Editing a minibinder against surface-adhesin protein E

A histidine on a strand of surface-adhesin protein E, from Haemophilus influenzae, lay among tyrosines and an aspartate of a 79-residue minibinder in the starting complex. Nobody measured binding here: every structure and outcome described is a computational prediction.

Target sequence: CSAQIQKAEQNDMKLAPPTDVRSGYIRLVKNVNYYIDSESIWVDNQEPQIVHFDAVVNLDKGLYVYPEPKRYARSVRQYKILNCANYHLTQVRTDFYDEFWGQGLRAAPKKQKKHTLSLTPDTTLYNAAQIICANYGKAFSVDKK

Starting binder sequence: DFEFDLYIEDTEESIGQFFEVMVYGDSYLERLLRRYQRGEITAEELADELNRYIKEYYGPGRLNRRRLINFIRRRVIRQ

Computed backbone of the complex, before any changes:
Amino acid sequence: CSAQIQKAEQNDMKLAPPTDVRSGYIRLVKNVNYYIDSESIWVDNQEPQIVHFDAVVNLDKGLYVYPEPKRYARSVRQYKILNCANYHLTQVRTDFYDEFWGQGLRAAPKKQKKHTLSLTPDTTLYNAAQIICANYGKAFSVDKK
Amino acid sequence: DFEFDLYIEDTEESIGQFFEVMVYGDSYLERLLRRYQRGEITAEELADELNRYIKEYYGPGRLNRRRLINFIRRRVIRQ
Repeated sequence: CSAQIQKAEQNDMKLAPPTDVRSGYIRLVKNVNYYIDSESIWVDNQEPQIVHFDAVVNLDKGLYVYPEPKRYARSVRQYKILNCANYHLTQVRTDFYDEFWGQGLRAAPKKQKKHTLSLTPDTTLYNAAQIICANYGKAFSVDKK
Repeated sequence: DFEFDLYIEDTEESIGQFFEVMVYGDSYLERLLRRYQRGEITAEELADELNRYIKEYYGPGRLNRRRLINFIRRRVIRQ
């Protein structure tokens, strides 16, 4: 190959995230690479008002790199637990991935703490919660596995 | 896959990307941004609270304060 460009080495200020939305992903904010992975959505086995889901961010600027050797993440996956009865959302953890769409090699920050917030109507995650709870928060799997 | 201490390169681009990830993914921070946009807090106050929040919930990494304040003043006000 006489003309091959290594993406990370030539433009660490800009990544080229896919413009076509991957099947199963739902864009939450117009013109922002912030998505819900619909295949990650599941209703808790014990508490029917509790819905688990992942948010995924495809990165287009700035690099988070692994310290040694230096590498960049192309996406972030945020693991969340939503209580549809009271709109409390727990941020469980945030992981970095070396491929878009929360795929590939996972890099997990060591000292993350989960935390719970009350969602409010003027935020992106409140809008996401309305959609998720309307479609999943009353549907249950069978009582047993 | 592996565990690591969080590292954010000290460039405006890396700081800005991380800030955008945090804001849309956390209602507390999104509301804090709106307070800045309404003039209720300063860029310094937003930057300091963001760094406190990162330390508390996301590990030991801190964003460079000067670069974060500059990013906020340059990019957030226009949003």

That histidine was target H115. The binder also paired its first strand with target residues 106 to 110, laid its first helix against target L59 and V76, and brought its second helix to target L117 and T123. Each mutant of the binder was compared with its parent, the best design up to that point.

Mutant 1 combined E to A at position 3, L to F at 6, R to S at 31 and Y to S at 57. Its predicted engagement of the target waned. The small serines gave up packing against target T120, T123 and H115, A3 scarcely reached target K110, and F6 kept target F96 but lost P109. The binder also shifted, and no single edit could be blamed.

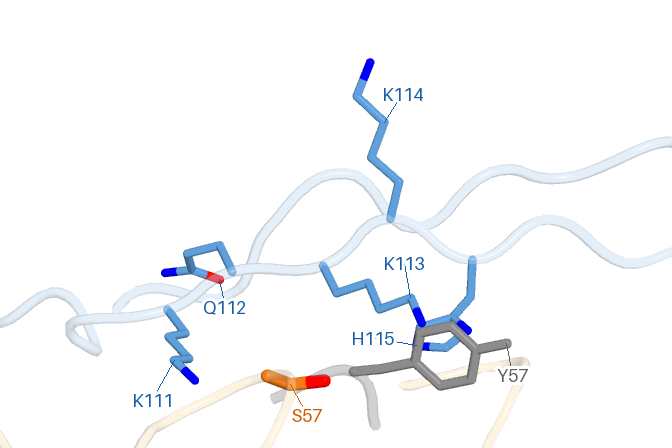
Y to S at position 57, with the old side chain gray, the new one orange and target residues K111 to H115 blue. Only one of the repeated predictions is pictured each time, with dashes for its possible hydrogen bonds; a bond that most other predictions lack is treated as absent in the text.

Mutant 2 swapped E to M at position 3 and was predicted to bind much like the parent. The glutamate, on the first strand, had rested against target K110, which methionine only grazed. Binder D5 took up packing there, perhaps compensating.

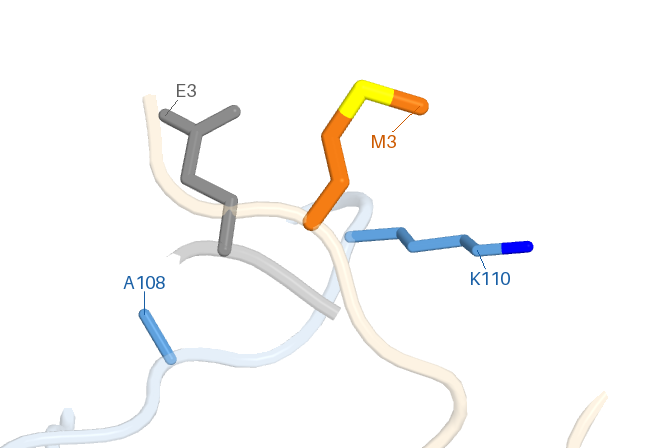
E to M at position 3, beside target A108 and K110.

Mutant 3, V to L at position 21, left computed binding flat. From the first helix, the longer leucine kept target V76 and reached V57 too. Contacts shuffled near the binder's N terminus, and the extra reach brought no net benefit.

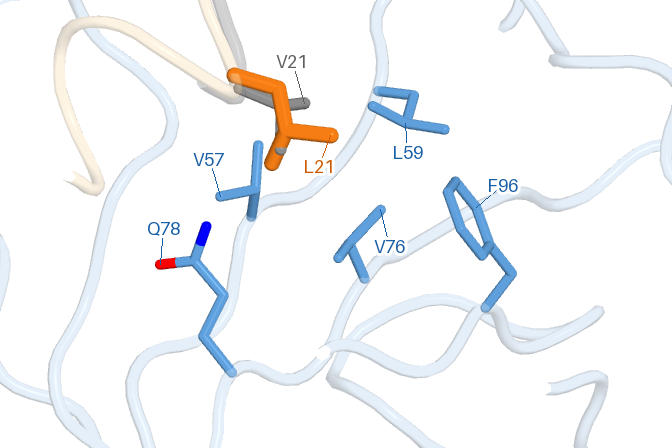
V to L at position 21, with target V57, L59 and V76.

Mutant 4 carried Y to Q at position 28, and its modelled engagement persisted essentially unchanged. Either side chain leaned from the second helix onto target L117, suggesting that this contact did not require an aromatic ring.

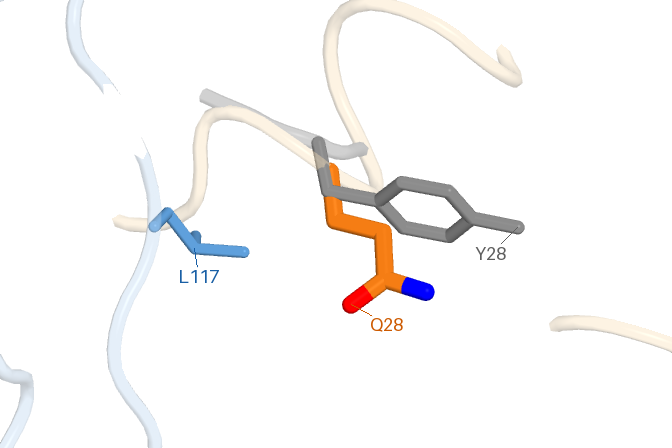
Y to Q at position 28, next to target L117.

Mutant 5 swapped E to Y at position 13, F to I at 18 and S to Y at 27, and ended up a far weaker binder in the prediction. It could not be placed reliably on the target. In the parent, E13 and F18 had only brushed the target, while S27 hydrogen-bonded to target T123. Tyrosine may have crowded that spot, but the edits were not separated.

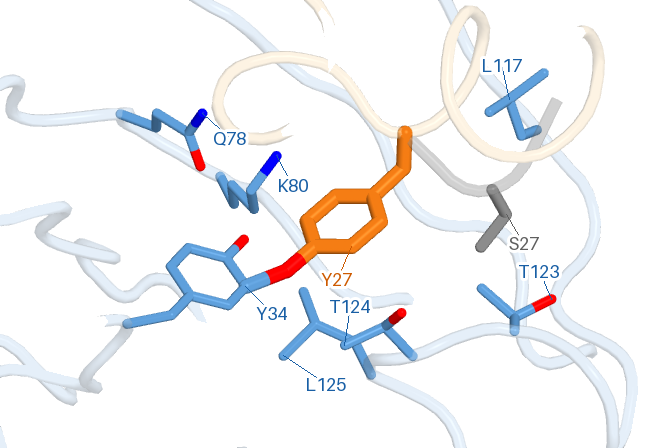
S to Y at position 27, with target L117, T123 and L125.

Mutant 6 made E to Q at position 3, S to Q at 14, G to W at 25 and Y to I at 58, and predicted binding went down. The tryptophan spread from its loop across target Y34, V57, V76, Q78 and T94, and Q14 bonded to the target backbone. However, I58 lost target H115, the binder moved, and strand-pairing hydrogen bonds broke. New contacts can come at the price of existing ones.

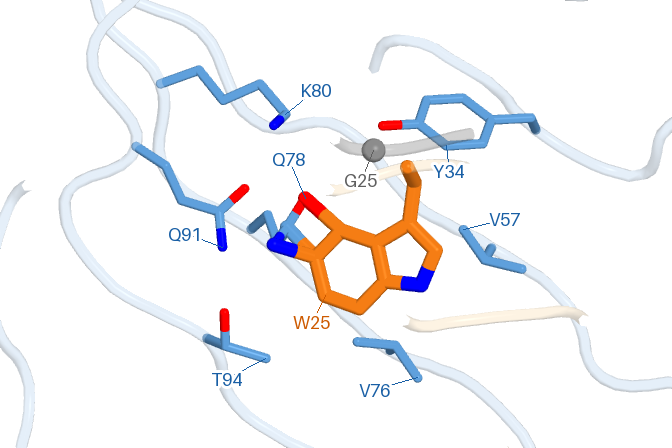
G to W at position 25, among target Y34, V57, Q78 and K80.

Mutant 7 carried S to P at position 27, and its predicted engagement intensified. Proline surrendered the hydrogen bond to target T123 but still lay against it, and added target L89 and L117. Its nonpolar ring probably suited those leucines, and proline often fits well at the start of a helix, where this one sat. Binder R31 also gained hydrogen bonds to target S118 and T120. This mutant became the parent.

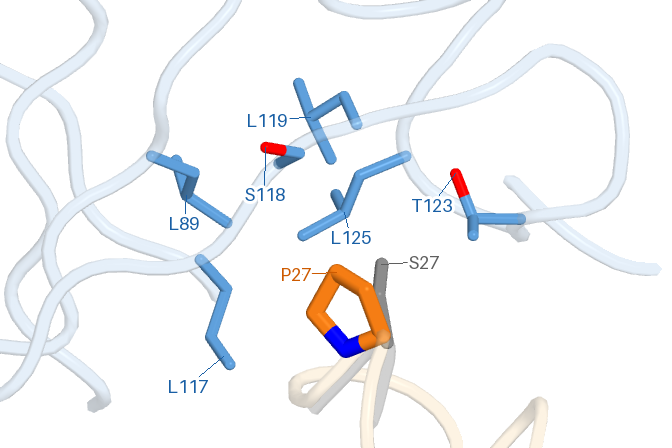
S to P at position 27, with target L89, L117 and T123.

Mutant 8 swapped E to D at position 9, G to A at 16 and M to Y at 22, giving a slightly stronger predicted binder. The shorter D9 lost a salt bridge to target K61 and contact with Y64. Y22 settled against target T94, where methionine had merely skimmed Q78. A16 made no lasting contact, though alanine generally stabilizes a helix better than glycine. The credit could not be divided, and all three edits were carried forward.

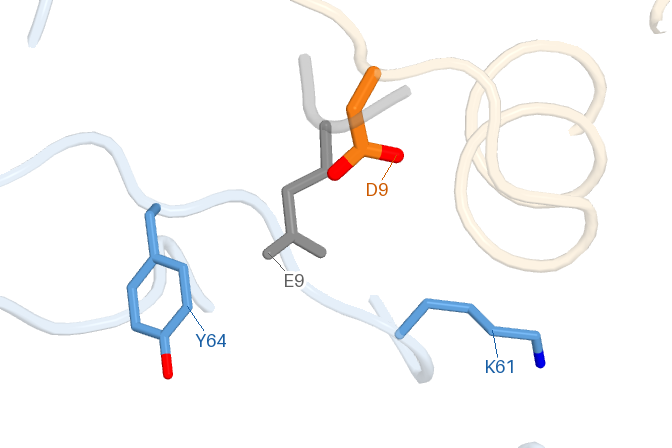
E to D at position 9, near target K61 and Y64.

Mutant 9 made F to Y at position 2, Y to M at 22 and P to M at 60, and computed binding fell. Y2 kept target P67 but lost V65, Y66, A107 and a backbone bond to R106. Restoring M22 removed the contact with target T94, and M60 found no steady partner. Lost packing at either 2 or 22 could have contributed.

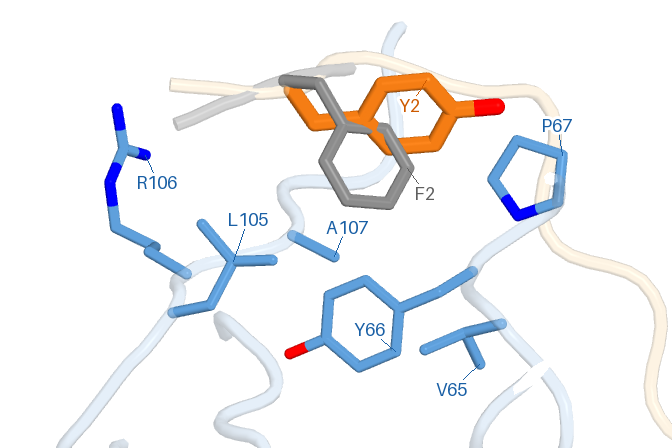
F to Y at position 2, with target Y66, P67 and A107.

Mutant 10 combined Y to F at position 7, T to S at 11, E to I at 20 and V to I at 21. Its modelled engagement grew stronger. I20 removed a negative charge near target D60 and rested on V57, while I21 added target L59 to V76. Binder S11 and S14 gained hydrogen bonds to target K61, and F7 had no stable contact. Trading repulsion for hydrophobic packing was a plausible cause, though not isolated. This mutant became the parent.

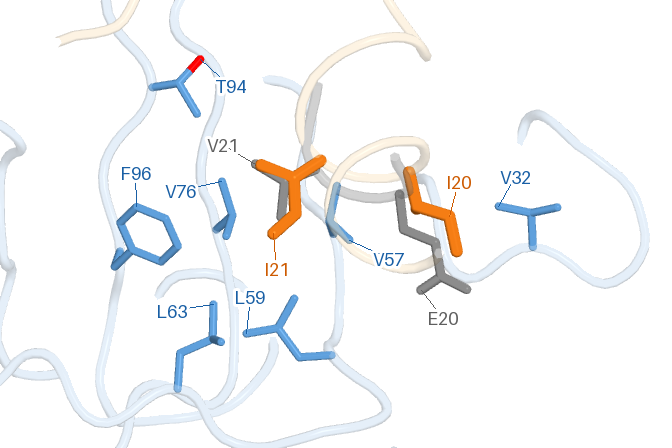
E to I at position 20 and V to I at 21, with target V57, L59 and V76.

Mutant 11 swapped F to E at position 2, P to V at 60, R to P at 62 and V to I at 76, and was expected to bind about like the parent. E2 left target Y66, P67 and A107 and bonded through its backbone to target K110. New salt bridges from binder E3 and D5 to target K111 may have offset the loss. The other edits lay in loops without steady target contact.

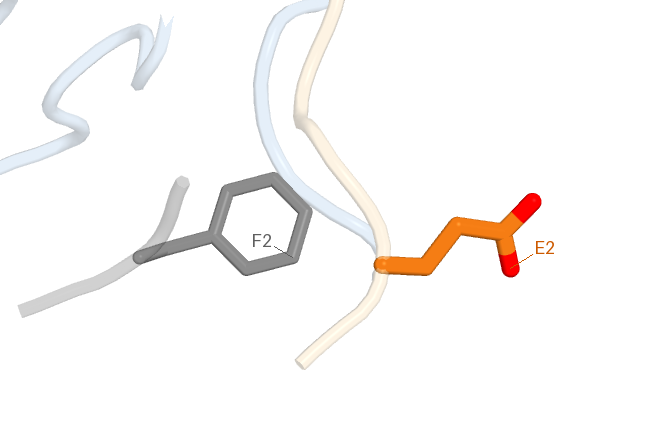
F to E at position 2, with the old binder overlaid on the new pose and no target residue close enough to draw.

Mutant 12, with L to P at position 6, I to V at 54 and I to L at 77, held predicted binding level. Position 6 traded target F96 and P109 for V65, while binder F2 took over target F96, hinting at an adaptable N-terminal segment. Positions 54 and 77 had no lasting contact before or after.

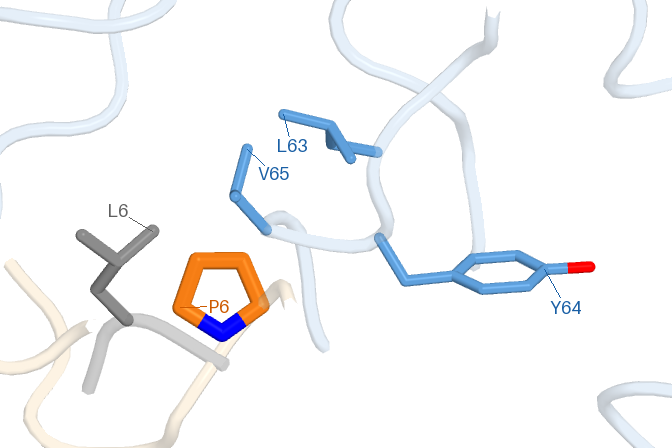
L to P at position 6, with the old binder overlaid on the new pose, near target L63, Y64 and V65.

Mutant 13 combined F to E at position 2, S to D at 14 and Y to N at 57. Its predicted engagement waned sharply. Yet E2 and N57 kept their backbone bonds, and D14 turned a hydrogen bond with target K61 into a salt bridge. Some packing on target V29, T94 and F96 disappeared elsewhere, but the contacts did not explain so large a drop.

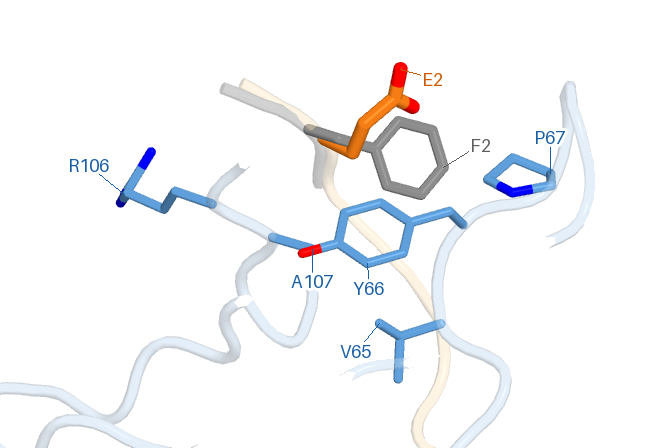
F to E at position 2, with target Y66, R106 and A107.

Mutant 14 swapped only F to E at position 2 and ended up on a par with the parent in predicted binding. Glutamate lost the ring's packing and the backbone bonds, but binder F4 moved onto target Y66 and P67, apparently standing in. This edit alone therefore did not account for mutant 13.

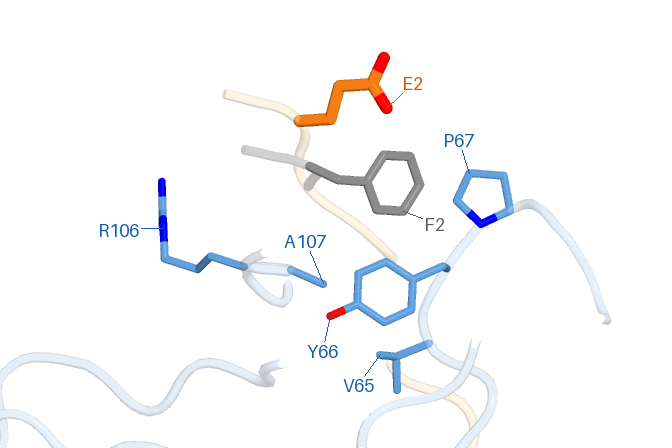
F to E at position 2, with target V65, Y66 and P67.

Mutant 15, G to Q at position 25, brought computed binding down. Glutamine kept the backbone bond to target K80 and added contact with Y34 and Q78, but neighboring binder Y24 lost its packing against target V29, V32 and Y34. A large side chain here probably disturbed the loop's fit, which would also agree with the tryptophan in mutant 6.

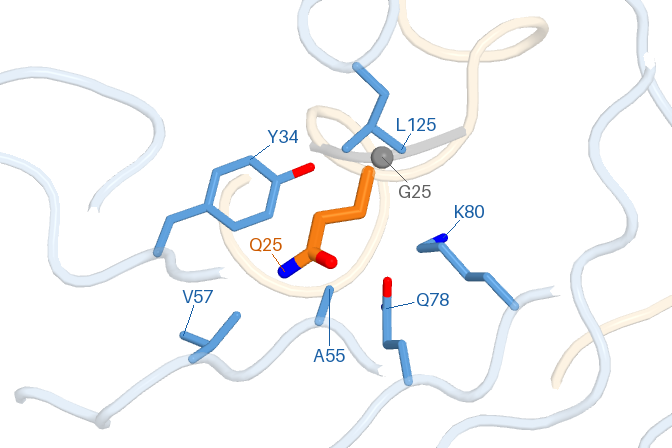
G to Q at position 25, beside target Y34, Q78 and K80.

Mutant 16 combined Y to F at position 24, G to Y at 25, R to Q at 34 and Y to N at 57. Predicted engagement fell steeply, leaving no trustworthy pose. The edits altered the loop beside target Y34 and K80, removed the charge that paired with target D122, and took a ring away from target H115. Bulk at position 25 was again a suspect, among several.

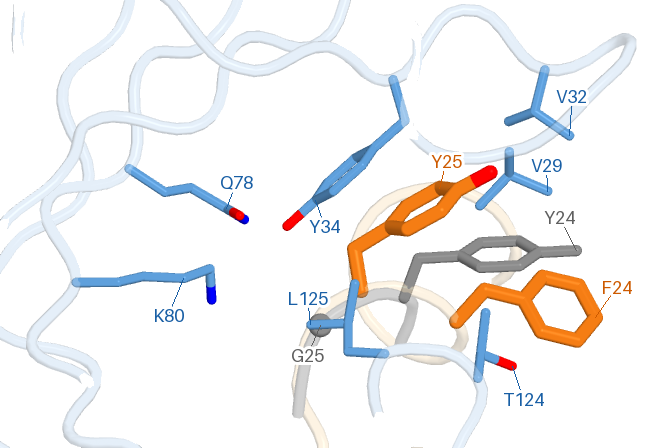
Y to F at position 24 and G to Y at 25, with target V29, V32, Y34 and K80.

Mutant 17 swapped F to M at position 2, E to H at 30, R to T at 31 and Y to F at 53, and was modelled as binding much like the parent. The replacements largely kept their target partners, which may explain the tie. M2 covered Y66, P67 and A107, H30 bonded to T124, T31 bonded to T120, and F53 lay against H115 in place of a hydrogen bond.

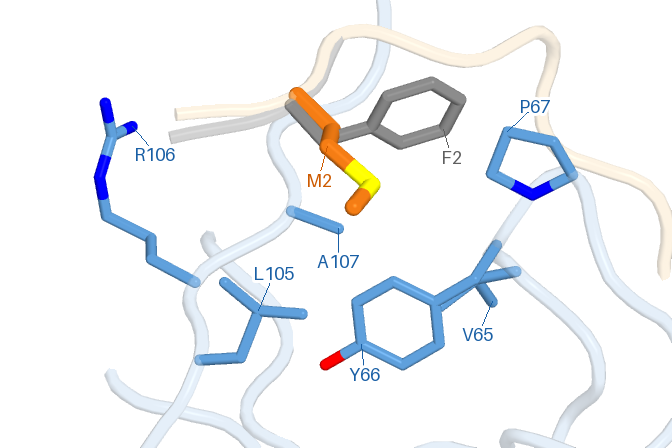
F to M at position 2, with target Y66, P67, L105 and A107.

Mutant 18, Y to N at position 57 alone, left predicted binding flat. From the third helix, asparagine preserved the backbone bond to target K113 and the contact with H115, so the ring seemed dispensable. The drop in mutant 13 thus pointed to D14 or to the edits acting together.

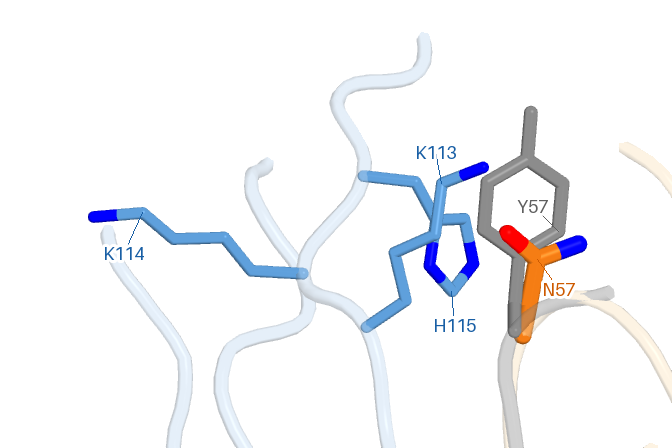
Y to N at position 57, beside target K113, K114 and H115.

Mutant 19 combined E to Y at position 3, R to E at 66 and I to L at 77, and its computed engagement stayed about the same. Y3 let go of target K110, and positions 66 and 77 remained without steady contact. A new salt bridge from binder E13 to target K14 may have balanced losses along the first strand.

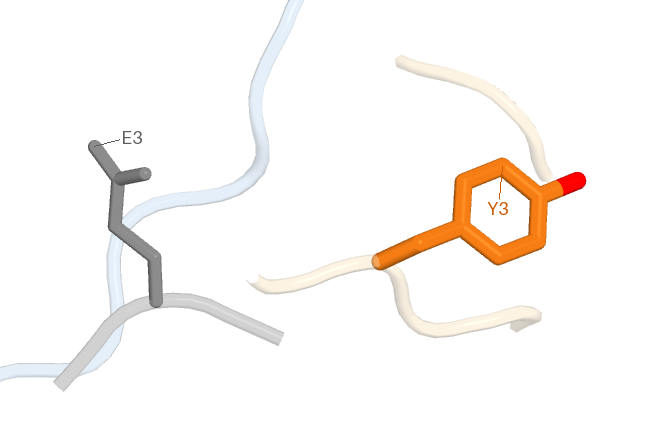
E to Y at position 3, with the old binder overlaid on the new pose and no target residue near enough to show.

The best design overall was mutant 10, predicted to bind far better than the start and with a confidently modelled interface. It carried P27 from mutant 7, D9, A16 and Y22 from mutant 8, and its own F7, S11, I20 and I21.

Final binder sequence: DFEFDLFIDDSEESIAQFFIIYVYGDPYLERLLRRYQRGEITAEELADELNRYIKEYYGPGRLNRRRLINFIRRRVIRQ

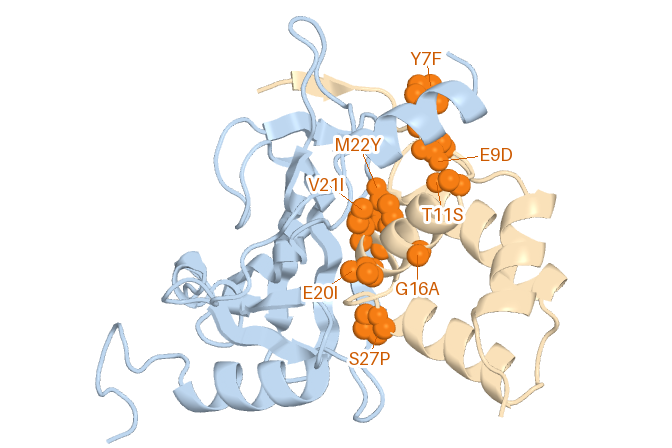
The whole final complex, with the target pale blue, the binder pale orange and side chains that differ from the start as orange spheres.

Against this target, the predictions favored proline at binder position 27, facing target L89 and L117, the only gain traced to a single edit. As parts of combined edits, they favored branched hydrophobic residues at 20 and 21 over target V57, L59 and V76, tyrosine at 22 against target T94, and serine at 11, which joined S14 at target K61. They also favored keeping glycine at 25, with binder Y24 seated on target V29, V32 and Y34.

The rest of the modelled interface relied on strand pairing and nonpolar packing at binder positions 2 to 6, polar side chains at 30, 31 and 34 along target S118 to T124, and positions 26, 53, 57 and 58 around target H115. Positions 2, 3, 28 and 57 each tolerated a very different side chain without gain. The predictions argued against bulk at 25 and, less certainly because they appeared only alongside other edits, tyrosine at 27 and aspartate at 14.